The target is a UPF0113 domain-containing protein from a Nanoarchaeota archaeon.

Target sequence: MSFEVFAGKFTGKNPDYVKMGSKYFLAGPLLVALSKQLGHSIVSLGLFLGEEKAGKFMPSLALLEILSVASEEKVFVNGIGEIDFLYNKGLKSRHIVAVKGSSKEGFMKLIQNEHDENLGYGKISRELGSDKAEIANLLDRGDFIRREKD

Starting minibinder sequence: MKKKAKIVIPQDEDEILIFIIKGTNPDKNSAPIPLEGGEVLAIKREDVGKFDFYKIFSKYNIEFVED

Folding the sequences together gives this model.
């Protein structure tokens, strides 16, 4: 799965990007110009959007935040849902406050709190709209929250 | 059009060198990012000697500054 296939699940307009090897970045024109001078000495350029690994695209949390600005594919969760999702759990009907876009099994959704802040993304594993609704957790911001100190 | 760059050497990450470039930003339509710090570029520290960064950055009206 490519960057465009992944981003296209959430928006009709793919974000601009610069690809460097297997990694994707959001960078302004100045950074792009500098990258041409520095070549493969570049480790990171602007904002990391994700990486292709073993034929799969692995999004960054920053990409999810970008997509959530304009996407129509969102699920909004209550406070209990936010806590559970950030602790790497899936979502059930009781967590869901609102849905934008598809409710069908198999669709990917950006997971938002009640303030429309991105928490990560998931996949509808059982159609939304009934008490059997279920969303699998594919990536959540909870890793940063659970890691406090070093 | 004068932009400013700052070099940051991470204390626990000795394999990279970070440039913070103020006076530019990514397209706001693409991301709501906190832009007080400007745009960030990182290179391999072992490659630092391969480039004249003052010459390269001056081509784009970027001067190095210190806080």
């Amino acid at each position: 799965m490519s960057f465009e296939v992944f981003a296209g699940k959430f928006t009709g307009k793919n974000p601009d990007y610069v690809k460097m090897g297997s990694k994707y970045f959001l960078a302004g024109p100045l950074l792009v110009a500098l990258s041409k001078q520095l070549g493969h000495s570049i480790v990171s350029l602007g904002l990391f959007l994700g990486e292709e690994k073993a034929g799969k695209f692995m999004p960054s949390l920053a990409l999810l935040e970008i997509l959530s600005v304009a996407s129509e594919e969102k699920v909004f969760v209550n406070g209990i849902g936010e806590i559970d999702f950030l602790y790497n759990k899936g979502l059930k009907s009781r967590h869901i406050v609102a849905v934008k876009g598809s409710s069908k099994e198999g669709f990917m959704k950006l997971i938002q709190n009640e303030h429309d802040e991105n928490l990560g993304y998931g996949k509808i594993s059982r159609e939304l709209g009934s008490d059997k609704a279920e969303i699998a957790n594919l990536l959540d911001r909870g890793d940063f929250i659970r890691r406090e100190k070093d | 059009m004068k932009k400013k760059a700052k070099i940051v050497i991470p204390q626990d990450e000795d394999e990279i060198l970070i440039f913070i470039i103020k006076g530019t930003n990514p397209d706001k339509n693409s991301a709501p990012i906190p832009l007080e710090g400007g745009e960030v570029l990182a290179i391999k520290r072992e490659d630092v000697g391969k480039f004249d960064f003052y010459k390269i950055f001056s081509k784009y009206n970027i001067e190095f500054v210190e806080d």

Every structure and outcome here is a computer prediction, and none comes from a laboratory measurement.

## Variant 1: P32H+K44I

What happens when the binder takes P32H in its first strand and K44I in its second?

Result: Computed binding goes down sharply. In the starting design, binder P32 touches target V69, while binder K44 pairs its backbone with target S41 and rests against V43. The variant has no reliable placement on the target, so the loss cannot be traced to either edit. The starting design remains the parent sequence.

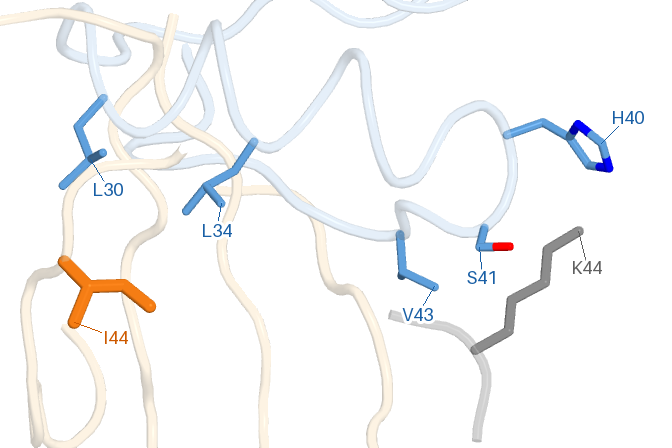
K44I is overlaid on the parent complex near target H40, S41 and V43, with the old side chain gray, the new one orange and target residues blue. These views use one predicted model apiece and draw its polar contacts as dashes; the text follows the consensus of the predictions, so the two can differ.

## Variant 2: I20K+F51Y

How does the binder fare with I20K in its first helix and F51Y in a loop?

Result: The pair is expected to enhance affinity. Binder Y51 keeps phenylalanine's contacts with target L38 and S41, and adds hydrogen bonds to S41 and the L38 backbone. Position 20 makes no lasting contact before or after, so the tyrosine hydroxyl is the likelier explanation, though it is not tested alone. Both edits enter the parent sequence.

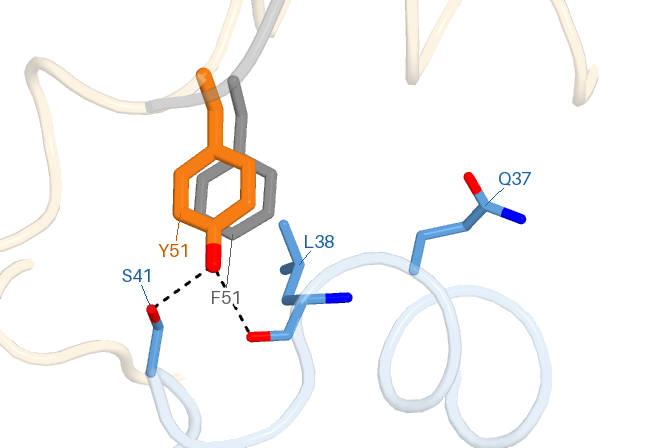
F51Y is shown beside target Q37, L38 and S41.

## Variant 3: I16V+T24V

What do two valines do, I16V in the first helix and T24V in the following loop?

Result: This variant comes out behind in the prediction. Binder residue 16 still meets target V43, and residue 24 still meets target L30 and L31. One edit removes a carbon and the other swaps a hydroxyl for a methyl, but the unchanged contacts do not explain the decline. Neither is kept.

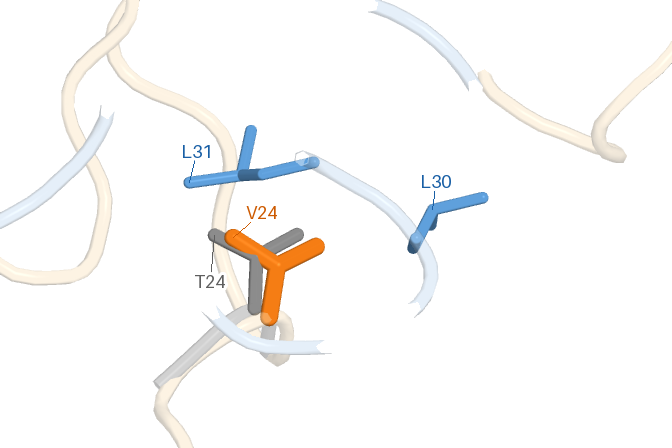
T24V appears with target L30 and L31.

## Variant 4: T24Y+K44Q

What if the loop takes T24Y while the second strand takes K44Q?

Result: The modelled interface deteriorates. Binder Y24 retains target L30 and L31 and adds a hydrogen bond to the G28 backbone. Binder Q44 keeps its backbone pairing with target S41 but loses the hydrogen bond that lysine makes to the target's H40 backbone. Binder P26 also loses touch with target L26 and A27. These losses may outweigh the new bond, and the parent sequence stays.

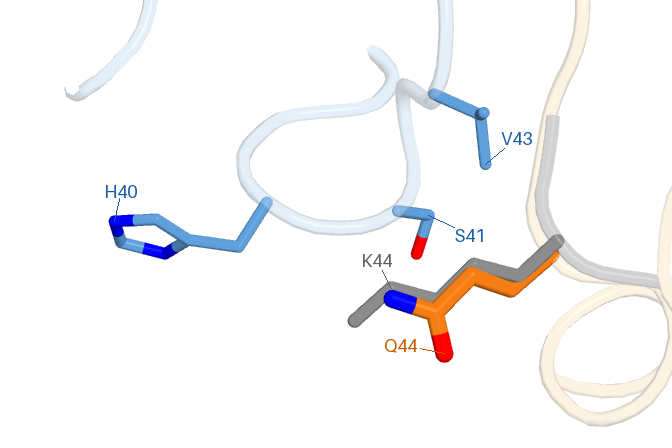
K44Q is drawn with target H40, S41 and V43.

## Variant 5: F19W+I21K

How does the design respond to F19W+I21K, both in the first helix?

Result: The edits are predicted to strengthen binding. Binder I21 only grazes target L31 and L34, whereas K21 reaches F144 and E148, a plausible home for a long side chain with a positive tip. Binder W19, like the phenylalanine before it, has no persistent target contact.

The whole binder also shifts. Its G23 now pairs backbones with target F48 and its N25 leans on that residue, while its I16 leaves target V43 and its K3 and T24 leave target L30. The gain may come from this rearrangement as a whole. Both edits are carried forward.

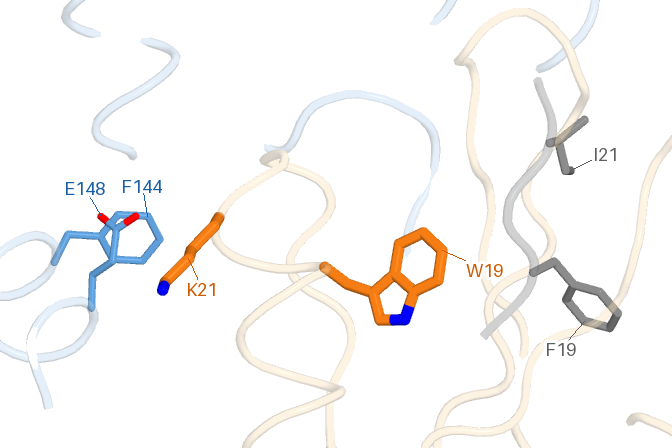
I21K and F19W are shown with target F144 and E148, with the old binder overlaid on the new complex.

## Variant 6: N25D+I62L

What follows from two loop edits, N25D and I62L?

Result: The variant falls far behind in the prediction. In the parent sequence, binder N25 touches target F48 and binder I62 touches target L30. The edits add a negative charge and move a side-chain branch, but no dependable complex emerges to show what either does. Both are set aside.

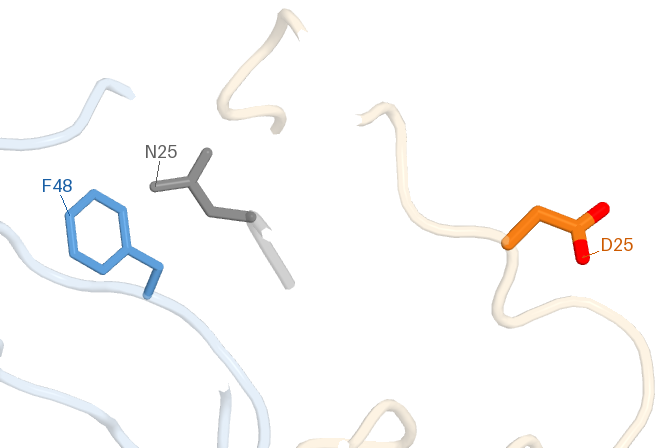
N25D is superimposed on the parent complex beside target F48.

## Variant 7: E46K+F57L

What is the effect of E46K in the second helix with F57L in the third?

Result: They are expected to reduce affinity greatly. Binder E46 has no stable target contact, while binder F57 sits against target L34. Shrinking the aromatic ring to leucine could loosen that hydrophobic contact, but the variant cannot be placed reliably and the charge reversal may also matter. The parent sequence is unchanged.

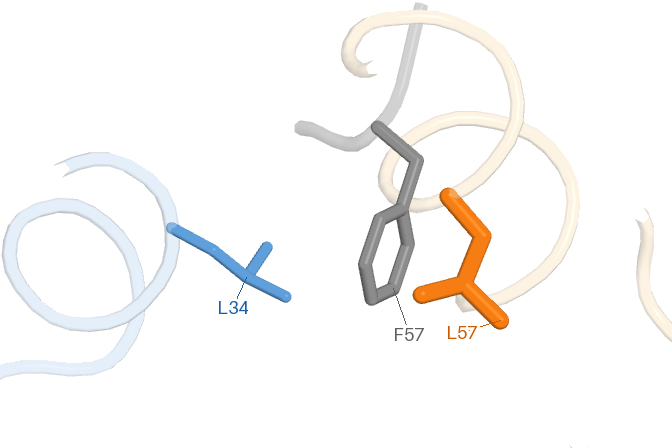
F57L is shown next to target L34.

## Variant 8: N25D+P26V

What happens when N25D is paired with its loop neighbour P26V?

Result: Computed binding goes up. Binder D25 keeps the contact with target F48 and gains a salt bridge to target K23, plus a backbone hydrogen bond with S44. Binder P26 only brushes target V43 and S44, and V26 has no regular partner.

A carboxylate suits the nearby lysine, and removing proline may free the loop to use it. Since N25D also appears in the much poorer variant 6, its effect seems to depend on the accompanying edit. Both edits join the parent sequence.

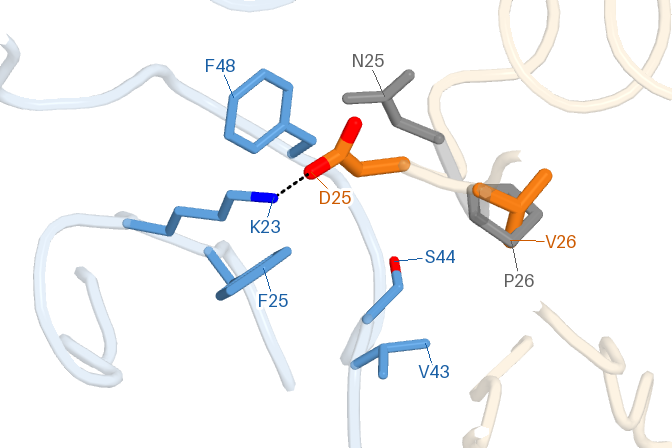
N25D and P26V appear with target K23, V43, S44 and F48.

## Variant 9: P32L+I62L

How do two leucines fare, P32L in the first strand and I62L in a loop?

Result: Predicted binding is about the same. Binder position 32 has no consistent target contact with either side chain. Binder L62 merely skims target L30 and L34, where isoleucine rests against L30. Elsewhere, binder L35 gains target L31 and binder E39 bonds to the target's G28 backbone, perhaps compensating. The variant is not adopted.

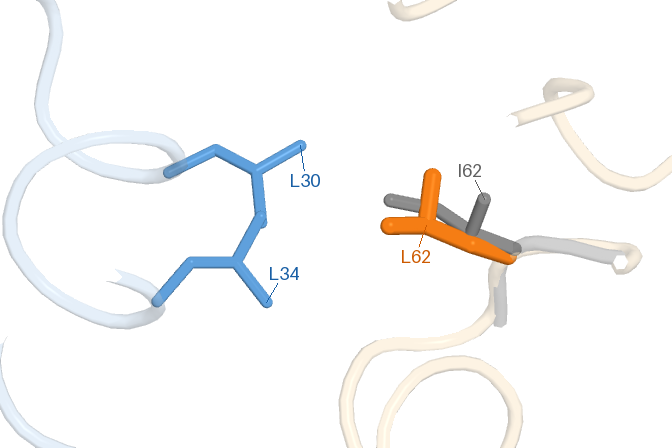
I62L is drawn alongside target L30 and L34.

## Variant 10: D25V+Y51W+Y60W

What comes of the loop edits D25V and Y51W, together with Y60W in the third helix?

Result: The modelled interface deteriorates severely, leaving no trustworthy arrangement. Valine cannot form binder D25's salt bridge to target K23, and tryptophan lacks the hydroxyl of binder Y51, which bonds to target L38 and S41. A larger ring may also fit poorly where binder Y60 lies across target L30, A33, L34 and Q37. Any of these could contribute, and all are dropped.

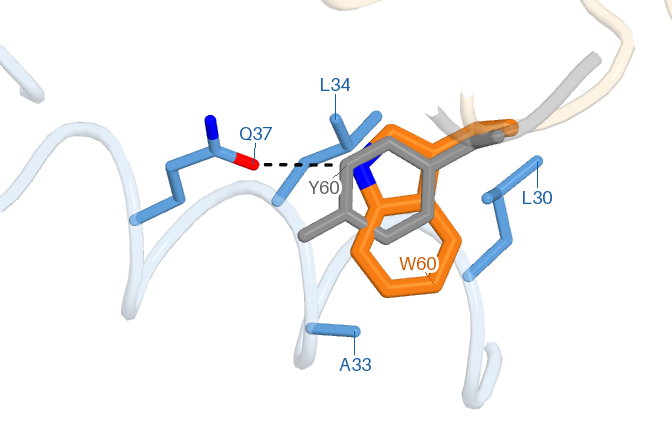
Y60W is shown with target L30, A33, L34 and Q37.

## Variant 11: K21L+I56Y

Where do K21L in the first helix and I56Y in the third leave the design?

Result: They are predicted to weaken binding substantially. In the parent sequence, binder K21 touches target F144 and forms a salt bridge with E148, while binder I56 meets target Q37. Leucine cannot keep the charge pairing and tyrosine adds bulk, but without a credible complex the cause stays open. Neither edit is retained.

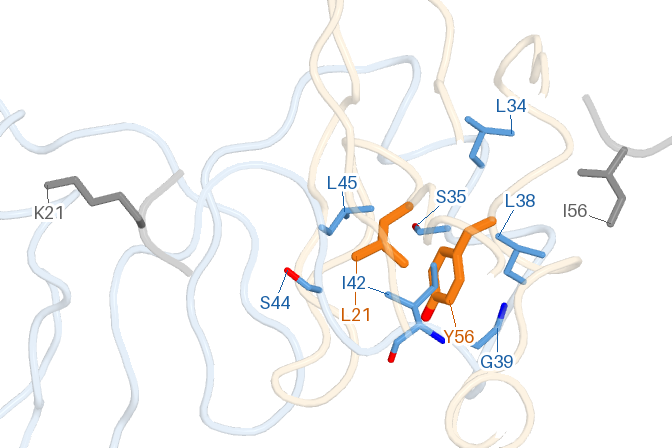
I56Y and K21L are overlaid on the parent complex, with target residues including L34, L38, I42 and L45.

## Variant 12: A42H+Y51M

What changes with A42H in the second strand and Y51M in a loop?

Result: Computed binding goes down. Binder H42 preserves the backbone pairing with target V43 and S44, but binder M51 loses tyrosine's hydrogen bonds and contacts with target L38 and S41. The salt bridge from binder K21 to target E148 also disappears. This fits a useful role for Y51, although histidine may share responsibility. The parent sequence stands.

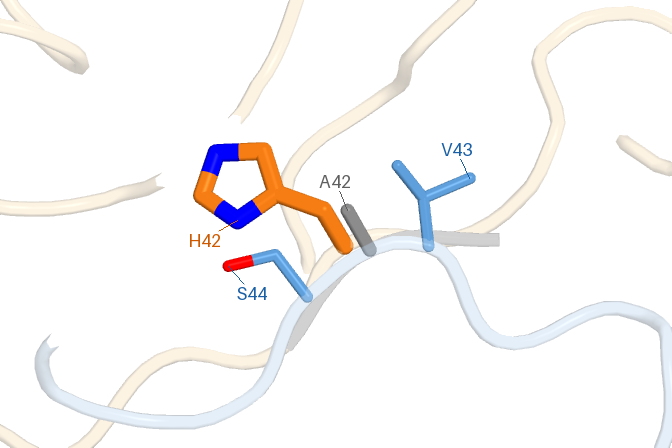
A42H appears beside target V43 and S44.

## Variant 13: K21Y+F57M+Y60R

How does the binder take three helix edits, K21Y, F57M and Y60R?

Result: Expected affinity drops steeply, and the binder's position becomes uncertain. The edits remove the charge that pairs with target E148, along with the aromatic rings of binder F57 and Y60, which both cover target L34. Arginine seems a poor match for that largely hydrophobic surface, but the effects cannot be separated. The variant is discarded.

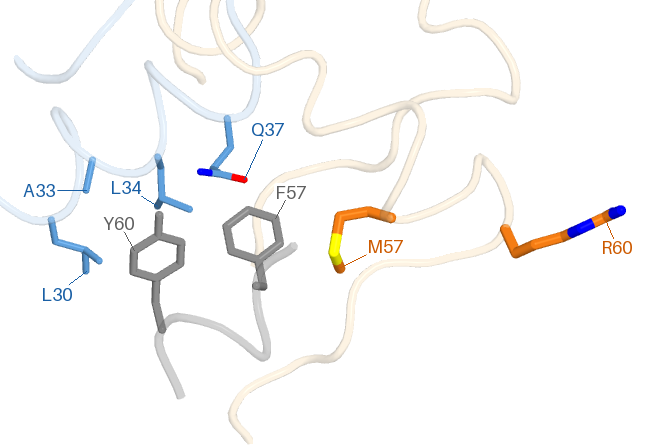
Y60R and F57M are superimposed on the parent complex near target L30, A33, L34 and Q37.

## Variant 14: M1H+T24I+P32L

What about M1H at the N-terminus, T24I in a loop and P32L in the first strand?

Result: This combination comes out ahead in the prediction. Binder positions 1 and 32 have no lasting target contact before or after, and I24 only grazes target S44 and G46, as threonine does. Binder E39 gains a hydrogen bond to the target's G28 backbone, while binder L41 and I56 lose target L45 and Q37, respectively. These contacts offer no clear explanation. All three edits pass into the parent sequence.

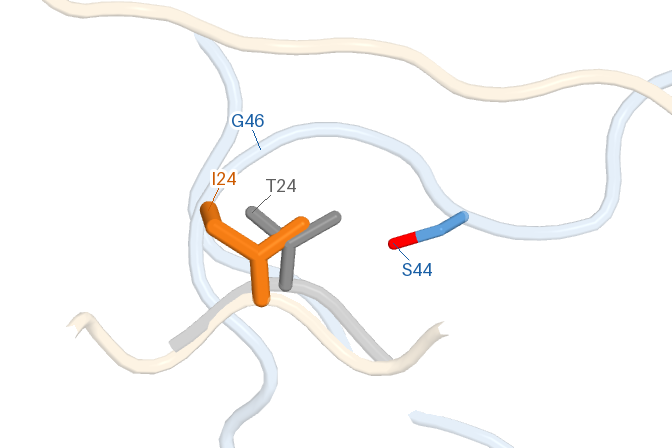
T24I is drawn with target S44 and G46.

## Variant 15: D47K+K59S

What do D47K in the second helix and K59S in the third bring?

Result: The pair is predicted to weaken binding by a wide margin. Binder D47 hydrogen-bonds to target S41, whereas binder K59 hardly reaches target Q37. Replacing the short acid with a long, positive side chain is the more obvious suspect, though there is no reliable complex to check this against. Both edits are left behind.

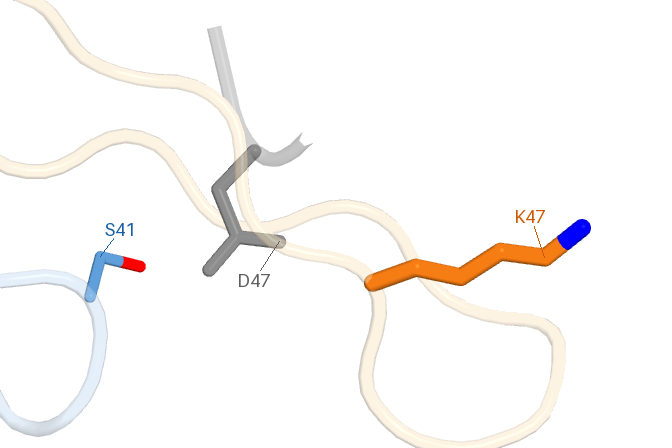
D47K is overlaid on the parent complex next to target S41.

## Variant 16: E39L+D67N

What happens on removing two acids, with E39L in the second strand and D67N at the C-terminus?

Result: Computed binding holds roughly level. Binder L39 keeps the contact with target L31 but gives up the hydrogen bond to the G28 backbone, suggesting that this bond is dispensable. Binder residue 67 has no regular target contact in either form. The parent sequence is kept.

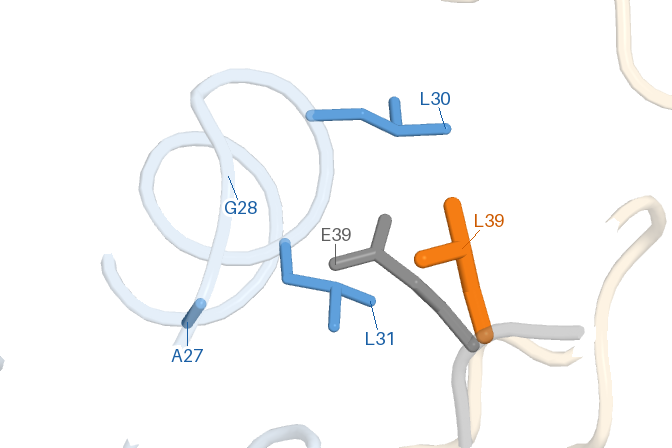
E39L is shown beside target A27, G28, L30 and L31.

## What this target wants

The best design is variant 14, which carries M1H+F19W+I20K+I21K+T24I+N25D+P26V+P32L+F51Y and comes out far ahead of the start in the prediction.

Final sequence: HKKKAKIVIPQDEDEILIWKKKGIDVDKNSALIPLEGGEVLAIKREDVGKYDFYKIFSKYNIEFVED

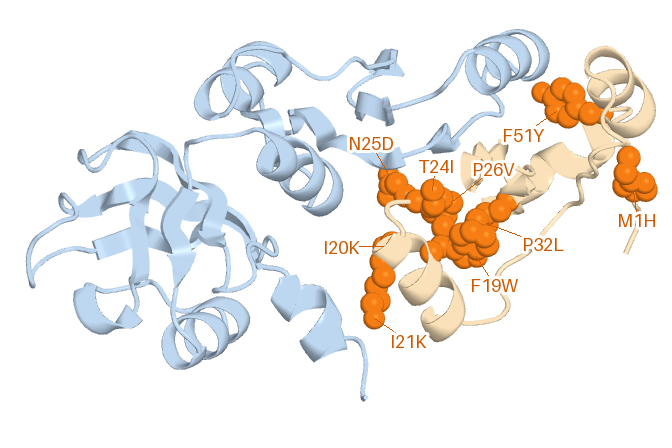
The whole final complex is shown with the target pale blue, the binder pale orange and side chains that differ from the start as orange spheres.

The predictions favor a binder that pairs backbones with the target. Binder V40, A42 and K44 bond along target S41 to G46, and binder G23 pairs with target F48. Next to this pairing, hydrophobic side chains cover the target helix from L30 to L38: aliphatic ones at binder L35, L41 and I43, and aromatic rings at F57 and Y60.

Around that core, the predictions favor well-matched polar groups. These are lysine at binder position 21 for target E148, aspartate at 25 (introduced with V26) for target K23, aspartate at 47 for target S41, and tyrosine at 51 for target S41 and the L38 backbone.

They disfavor variants that replace these polar residues, binder K44, or the rings at 57 and 60. Because the edits all come in combinations, these warnings apply most firmly to the combinations tried, and a residue's value may change with its neighbours.